# Mutational analysis of a nanobody designed against a phosphoribulokinase/uridine kinase domain protein

The target was a phosphoribulokinase/uridine kinase domain-containing protein from Pseudomonadota.

Target sequence: MAEPAGALGRVDKLVRDALVGRDALLVLGLCGAQGSGKSTLAAGLRDRLVRDGVPSAILSIDDLYLTRGEREALARDVHPLLRTRGVPGTHDVALGLATIDALARGEAAALPRFDKAADDRLPSNLWDRAEAGTRVLIFEGWCVGARPQTEAALAEPVNVLEREDDPEGVWRRFANDALAGPYQALFARVDRLVLLAAPGFETVLHWRTEQEHALRAQAGNGAGVMSDAEVARFISHYERLTRHISSEMPARADLVLALDQKRRVR

Starting nanobody, numbered sequentially along the chain: EVQLVESGGRLVRTGGSLRLSCAASGSTSSIKFMGWFRQAPGKEREVVALIVTESDTTHHADFVKGRFTISRDNAKNTVYLQMNSLKPEDTAVYYCAAFGIIFPYGYWGQGTQVTVSS

Here is the predicted structure of the unmutated complex.
Amino acid sequence: MAEPAGALGRVDKLVRDALVGRDALLVLGLCGAQGSGKSTLAAGLRDRLVRDGVPSAILSIDDLYLTRGEREALARDVHPLLRTRGVPGTHDVALGLATIDALARGEAAALPRFDKAADDRLPSNLWDRAEAGTRVLIFEGWCVGARPQTEAALAEPVNVLEREDDPEGVWRRFANDALAGPYQALFARVDRLVLLAAPGFETVLHWRTEQEHALRAQAGNGAGVMSDAEVARFISHYERLTRHISSEMPARADLVLALDQKRRVR
Amino acid sequence: EVQLVESGGRLVRTGGSLRLSCAASGSTSSIKFMGWFRQAPGKEREVVALIVTESDTTHHADFVKGRFTISRDNAKNTVYLQMNSLKPEDTAVYYCAAFGIIFPYGYWGQGTQVTVSS
């Protein structure tokens, strides 16, 4: 997956400007929908900074997912849709805070890692490490920096998934309550917020489908890879908050990179 | 099960100070976060401050930064909100909340009224 064309130089400038006169860890929040190229951009930025003598690390919100066992408990006790990782309430926020805060103290830290194929957290002895003295942490994810919706905005389902599988709104209220509470502590650690703004949600579905097709081609017979219908249902879990981010975050992000359908900065 | 009891809400003048407290009892070992939310009439409930119970790491909403401070007494499972430089827009019911992984909404106290007169 190529990085969004024209993005790296602009984000690099934002980061370097923010580092002037700064001794403390800089946490760069990089928000972008699935398939937007945010992970590739994060890697390119990290590599450039490290090459220039600026110790840098990446933490993905996807690497903070609760374990399979914890999500199974949520599915039983709260709502079946919480078995599917992704929305607020399915991340270990305390783990994310502990990781960021260790780096902010100048300590080396293990970086949580999640195995998407196993749908479970990697054992901690297999986590990558950030070195002591890290200057930049790139905290990237589809909802990094997001704010909650109002209670009224949750009243109506936004798609078939919500109408059929969350008709009483238990799942979406759970996610929004988590976002309104502990997630705000996590996201407040972000010093600069960058938004990779998709043209619209239909483009997000297209990007994620392209990504899945590429995985299928790479894996051969497609074992463990989602069909187009499965991708559509999977991405439906993200639709509500993705649309909310698109409407709310641009007014307050430090940098908004509007992408076209081919992930080029416009 | 966790029970949360708030105290300390009252009428104060603009520019005044107030300290809220919240004691947690019951099955408190599962609590990961404690903190304060507020709800003014006709408004959405909003986070004011949170503290991570394991590390005492804190978060304060932007609208209260520099004025309010959350703290915790580890030995007593009690959190406090020190409220300084109070403004009429701080008038609200303040709720104590506790959150764990399994309790998506968390546990909530009954609320304590803070009224700031001009």
């Amino acid at each position: 997956m190529a990085e969004p064309a024209g993005a790296l130089g602009r984000v690099d400038k934002l980061v370097r400007d923010a580092l002037v006169g700064r001794d403390a860890l800089l946490v760069l929040g990089l928000c972008g929908a699935q398939g937007s190229g945010k992970s590739t951009l994060a890697a390119g930025l990290r590599d450039r900074l490290v090459r220039d003598g600026v110790p840098s690390a990446i933490l993905s919100i996807d690497d903070l997912y609760l374990t399979r066992g914890e999500r199974e408990a949520l599915a039983r006790d709260v709502h079946p849709l919480l078995r599917t990782r992704g929305v607020p309430g399915t991340h270990d926020v305390a783990l994310g805070l502990a990781t960021i805060d260790a780096l902010a103290r100048g300590e080396a830290a293990a970086l949580p890692r999640f195995d998407k194929a196993a749908d479970d957290r990697l054992p901690s002895n297999l986590w990558d490490r950030a070195e002591a003295g890290t200057r930049v942490l790139i905290f990237e994810g589809w909802c990094v920096g997001a704010r909650p919706q109002t209670e009224a905005a949750l009243a109506e389902p936004v798609n078939v998934l919500e109408r059929e599988d969350d008709p009483e709104g238990v799942w979406r209220r759970f996610a929004n309550d988590a976002l309104a509470g502990p997630y705000q502590a996590l996201f407040a650690r972000v010093d600069r917020l960058v938004l990779l703004a998709a043209p619209g949600f239909e483009t997000v579905l297209h990007w994620r489908t392209e990504q899945e097709h590429a995985l299928r081609a790479q894996a051969g017979n497609g074992a463990g890879v989602m069909s187009d219908a499965e991708v559509a249902r999977f991405i439906s879990h993200y639709e509500r908050l993705t649309r909310h981010i698109s409407s709310e975050m641009p007014a307050r992000a430090d940098l908004v990179l509007a992408l076209d359908q081919k992930r080029r900065v416009r | 099960e966790v029970q949360l009891v708030e105290s300390g809400g009252r009428l104060v003048r603009t520019g005044g100070s107030l300290r809220l407290s919240c004691a947690a009892s019951g099955s408190t070992s599962s609590i990961k976060f404690m903190g304060w939310f507020r709800q003014a009439p006709g408004k959405e409930r909003e986070v004011v401050a949170l503290i991570v119970t394991e590390s005492d790491t804190t978060h304060h909403a932007d609208f209260v930064k520099g004025r309010f401070t959350i703290s915790r007494d580890n030995a007593k499972n009690t959190v406090y909100l020190q409220m300084n430089s109070l403004k009429p827009e701080d008038t609200a019911v303040y709720y104590c909340a506790a959150f764990g992984i399994i309790f998506p909404y968390g546990y909530w106290g009954q609320g304590t009224q803070v009224t700031v007169s001009s």

Every structure, gain, loss and neutral effect described here was computed rather than measured.

## 1. Positions 99 and 102

Two CDR3 mutations, F to L at position 99 and I to V at position 102, were together predicted to be neutral. Binder L99 rested against target P182 as the phenylalanine had. Binder I102 had only brushed target A73, L74, D77 and V78, whereas V102 settled against L74. The smaller hydrophobic residues seemed adequate but offered no advantage, and the starting design was retained.

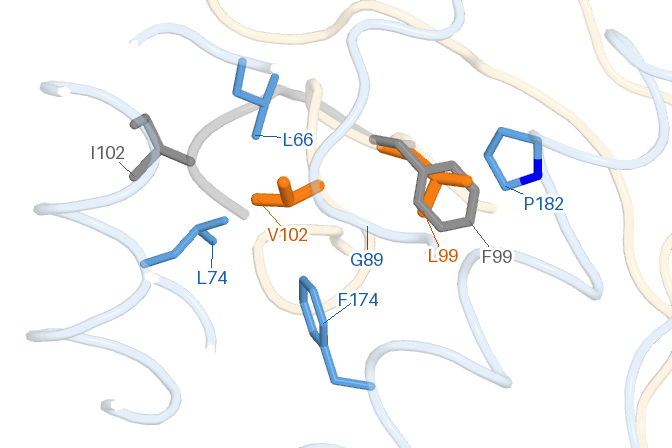
F to L at position 99 and I to V at position 102 near target P182 and L74, with the old binder overlaid on the new pose, old side chains in gray, new ones in orange and target residues in blue. Throughout, dashed lines are the polar contacts of just the one model drawn; the text counts only contacts that most of the models share.

## 2. Positions 33 and 59

The mutant combining F to I at position 33 with H to S at position 59 was predicted to bind far worse. Binder F33, in CDR1, had covered a hydrophobic patch formed by target V93, A94, L97 and P182, and binder H59, in CDR2, had lain against target A185. The mutant could not be placed reliably on the target. Losing both rings may have undermined packing on this helical surface, but their contributions could not be separated.

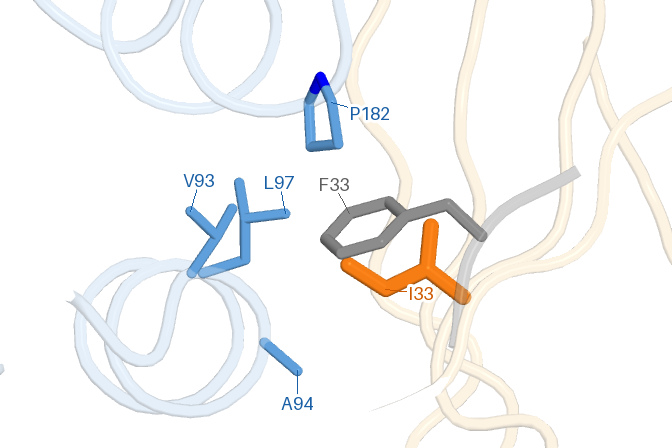
F to I at position 33, with target V93, A94, L97 and P182.

## 3. Positions 104 and 105

Changing P to Q at position 104 and Y to R at position 105 made little difference in silico, and neither CDR3 mutation was kept. Binder Q104 preserved the proline's contact with target F174 and also reached G89 and A178. Binder Y105 had leaned on target R173, F174 and D177. The arginine stayed against F174 and formed a salt bridge with D177, but brought its positive charge close to R173. Attraction and repulsion may have offset each other. Elsewhere, binder E44 no longer sat near the similarly charged target E151.

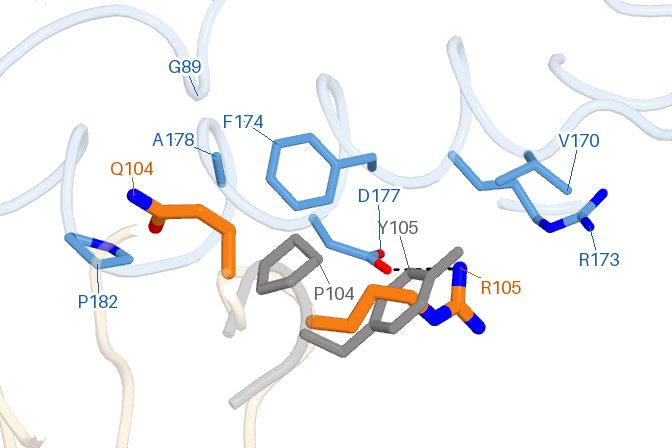
P to Q at position 104 and Y to R at position 105, with target G89, R173, F174, D177 and A178.

## 4. Methionine at position 59

On its own, H to M at position 59 was predicted to be strongly deleterious. The histidine had contacted target A185, but the mutant gave no dependable binding geometry. This suggested that a flexible hydrophobic chain could not replace the flat, polar imidazole ring.

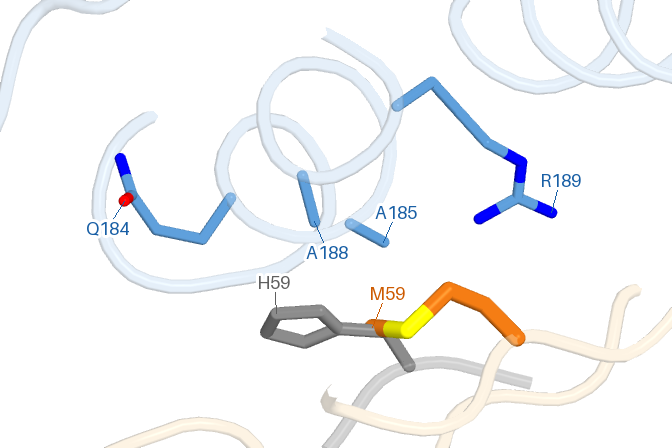
H to M at position 59, with target Q184, A185, A188 and R189.

## 5. Tryptophan at position 59

The calculation disfavored H to W at position 59. The larger ring extended beyond target A185 to Q184 and A188, and the like-charge pairing of binder E44 with target E151 disappeared. However, binder F33 lost contact with target L97. Accommodating the indole may have shifted the nanobody enough to loosen its fit on the hydrophobic patch.

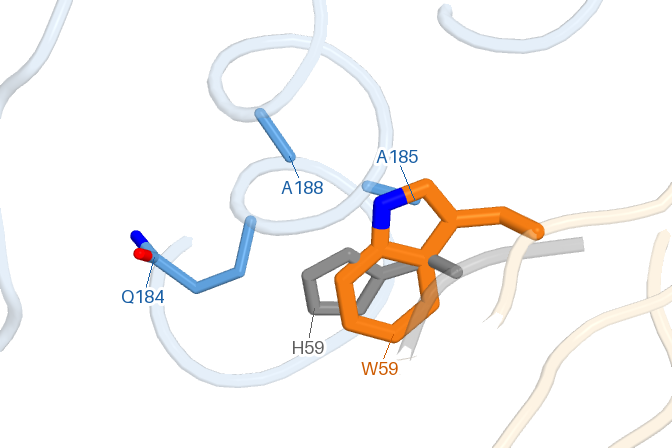
H to W at position 59, with target Q184, A185 and A188.

## 6. Asparagine at position 59

The mutant with H to N at position 59 underperformed by a wide margin in silico. No trustworthy complex emerged to show what became of the contact with target A185. Asparagine can mimic some of histidine's hydrogen bonding, so polarity alone appeared insufficient. Together with the milder penalty for tryptophan, this pointed to a preference for a compact aromatic ring.

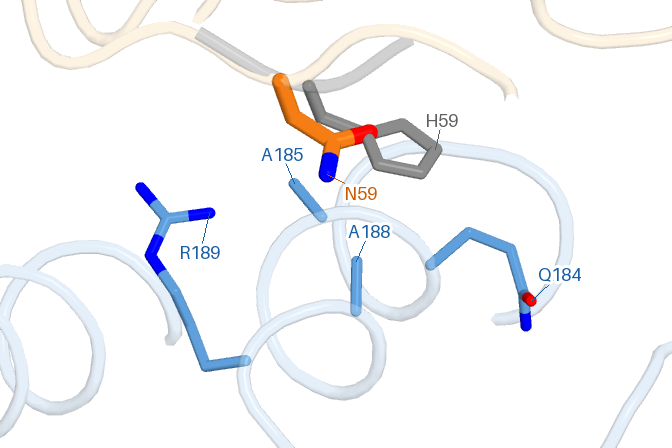
H to N at position 59, with target Q184, A185, A188 and R189.

## 7. Positions 33 and 57

Pairing F to L at position 33 with T to E at position 57 was predicted to be deleterious. Binder L33 still met target V93 and A94 but fell short of L97 and P182. In CDR2, T57 had only grazed target D101 and R189. The glutamate gained a salt bridge with target R105 while pressing against the negatively charged D101. Reduced hydrophobic coverage, charge repulsion or both could have accounted for the decline.

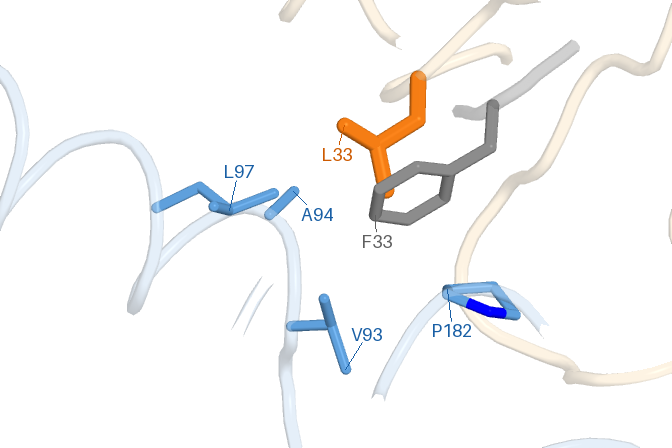
F to L at position 33, with target V93, A94, L97 and P182.

## 8. Positions 52 and 57

Two CDR2 mutations, V to W at position 52 and T to E at position 57, were heavily disfavored by the calculation. Binder V52 had made marginal contact with target L97, as T57 had with target D101 and R189, and the mutant's placement was uncertain. Because E57 had allowed a defined complex in mutant 7, crowding by the tryptophan was a plausible cause, although it was not tested alone.

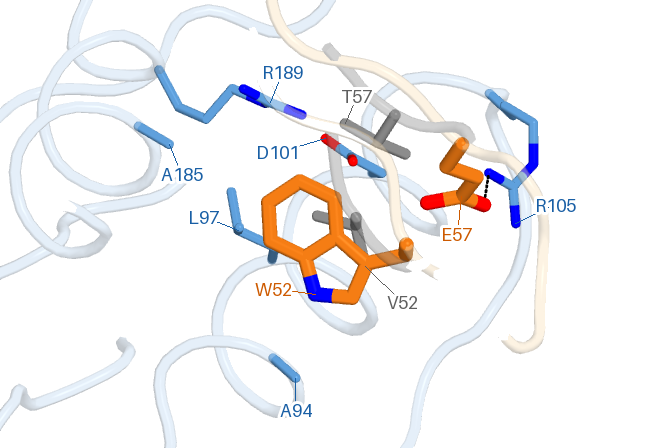
V to W at position 52 and T to E at position 57, with target L97, D101, R105 and R189.

## 9. Positions 59 and 105

With H to W at position 59 and Y to L at position 105, the nanobody was predicted to bind worse. Binder W59 again spanned target Q184, A185 and A188, while L105 kept none of the tyrosine's contacts with target R173, F174 and D177. The outcome resembled that of W59 alone, so there was no clear sign that the tyrosine's contacts mattered.

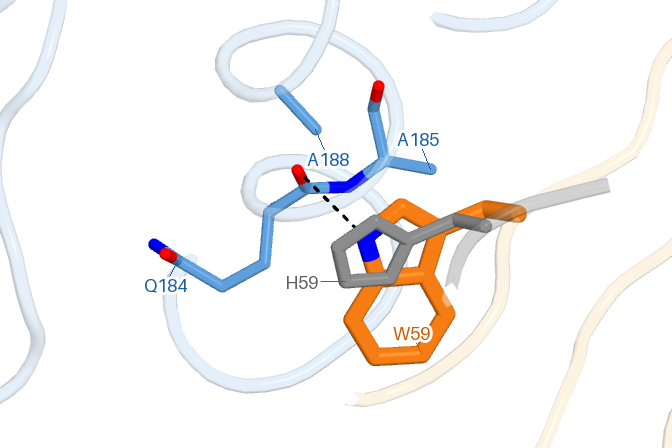
H to W at position 59 in the double mutant, with target Q184, A185 and A188.

## 10. Tryptophan at position 33

The single mutation F to W at position 33 underperformed in silico. Tryptophan retained the contacts with target V93, A94, L97 and P182 and added A185, so the contacts did not explain the loss. Phenylalanine may simply have matched the shape of this nonpolar patch more closely.

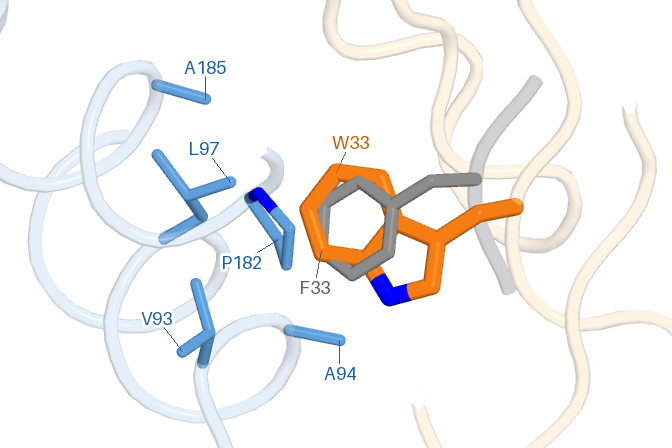
F to W at position 33, with target V93, A94, L97, P182 and A185.

## 11. Positions 33 and 104

Combining F to R at position 33 with P to T at position 104 was predicted to be severely deleterious. Binder F33 had occupied the patch around target L97, and binder P104 had touched target F174, but the mutant adopted no convincing pose. A charge in the hydrophobic patch seemed the likelier problem, since the proline had been replaced without net cost in mutant 3. A role for the threonine could not be excluded.

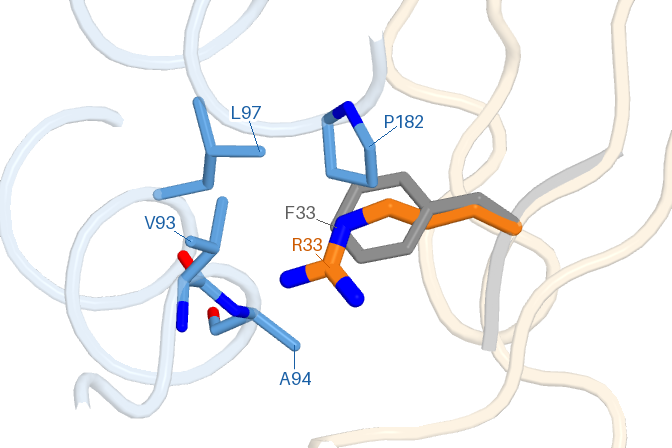
F to R at position 33, with the mutant overlaid on the earlier design's pose beside target V93, A94, L97 and P182.

## 12. Isoleucine at position 28

In CDR1, T to I at position 28 was predicted to be beneficial, and this mutant replaced the starting sequence as the best design so far. Neither residue contacted the target consistently, leaving the gain without a direct explanation. Binder E44 was no longer near target E151, which may have eased repulsion, but the same change had accompanied mutants 3 and 5 without a net benefit.

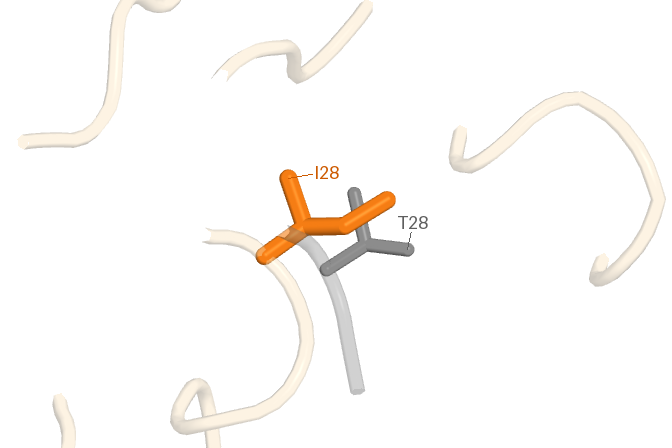
T to I at position 28, with no target residue near enough to be shown.

## 13. Positions 57 and 99

Added to the I28 design, T to W at position 57 and F to V at position 99 gave a mutant predicted to bind far worse, and both were discarded. Binder T57 had lightly touched target D101 and R189, and binder F99 had rested on target P182. The mutant's contacts could not be assigned with confidence. Tryptophan may have been too bulky, or valine too short to reach P182 as phenylalanine and leucine had.

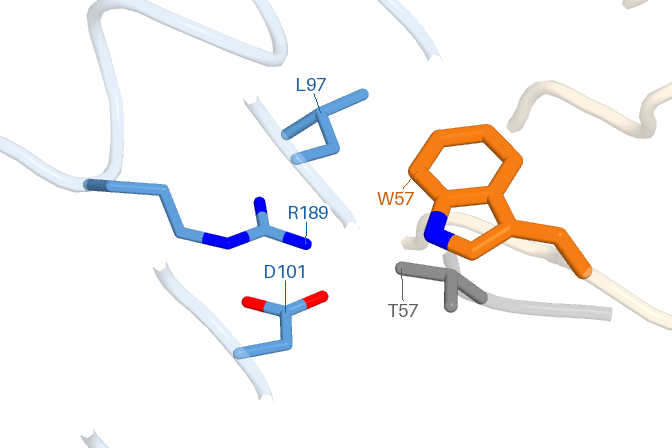
T to W at position 57, with target L97, D101 and R189.

## 14. Alanine at position 105

The calculation strongly favored Y to A at position 105, which was carried forward with I28. In the best design so far, binder Y105 had only skimmed target F174 and D177, whereas the alanine's methyl group sat against F174. Removing a large, poorly engaged ring may have let CDR3 settle better on this helix. The larger arginine and leucine had shown no such benefit, although each was tested alongside another mutation.

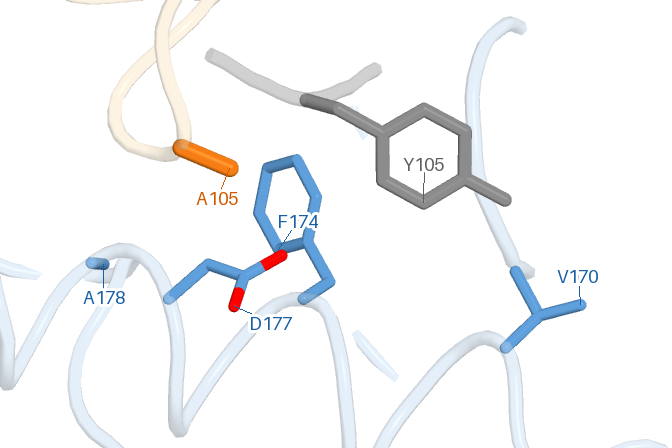
Y to A at position 105, with target V170, F174, D177 and A178.

## 15. Positions 32 and 102

The mutant adding K to S at position 32 and I to L at position 102 outperformed the best design so far in silico, and both mutations were kept. In CDR1, serine made only glancing contact with target A94, as lysine had. Binder I102 had scarcely reached target L74, whereas L102 lay against both E70 and L74. Leucine's branching may have suited this helix better, but removal of the lysine's charge could also have contributed.

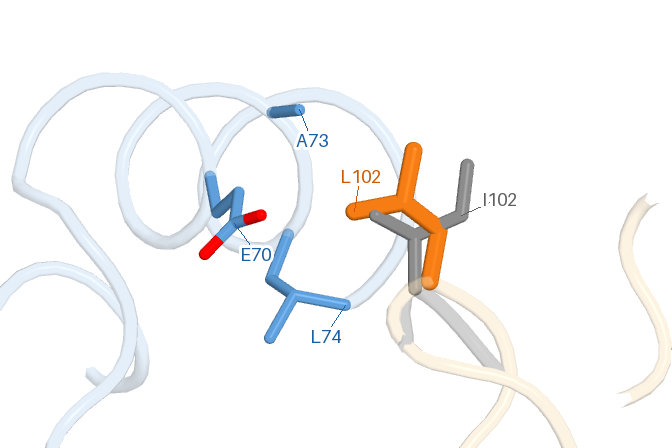
I to L at position 102, with target E70, A73 and L74.

## Overall design and target preferences

Mutant 15 was the best overall and was predicted to bind far better than the starting nanobody, with a confidently modelled interface. It carried T to I at position 28, K to S at position 32, I to L at position 102 and Y to A at position 105.

Final sequence: EVQLVESGGRLVRTGGSLRLSCAASGSISSISFMGWFRQAPGKEREVVALIVTESDTTHHADFVKGRFTISRDNAKNTVYLQMNSLKPEDTAVYYCAAFGILFPAGYWGQGTQVTVSS

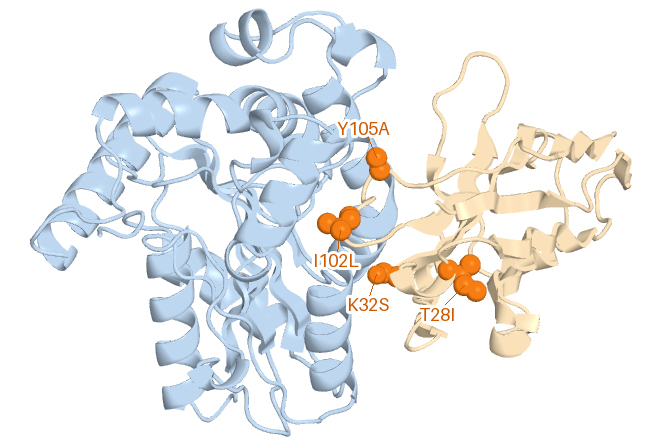
The whole final complex, with the target in pale blue, the binder in pale orange and side chains that differ from the start as orange spheres.

The predictions favored a largely hydrophobic interface with closely matched side-chain sizes. Its anchors appeared to be binder F33, on target V93, A94, L97 and P182, and binder H59, on target A185. CDR3 supplied further nonpolar packing: F99 on target G181 and P182, I101 on target L66, E70 and D92, L102 on target E70 and L74, and P104 on target G89 and F174. A small residue, alanine, was preferred at binder position 105 beside target F174. Isoleucine was favored at position 28 despite lacking a stable contact. Framework F37 met target G181, and framework E44 met target T150 and hydrogen-bonded to the E151 backbone, but these, like I101, were never varied.

The predictions argued against replacing binder H59 or enlarging F33, and every combination with an aliphatic or charged residue at position 33 also fared worse. Tryptophan at binder position 52, glutamate or tryptophan at 57 and valine at 99 appeared only in disfavored double mutants, so the case for avoiding them was less certain. Overall, the calculation favored keeping the compact rings at positions 33 and 59 and reducing bulk at 105 over reaching for more of the target with larger side chains.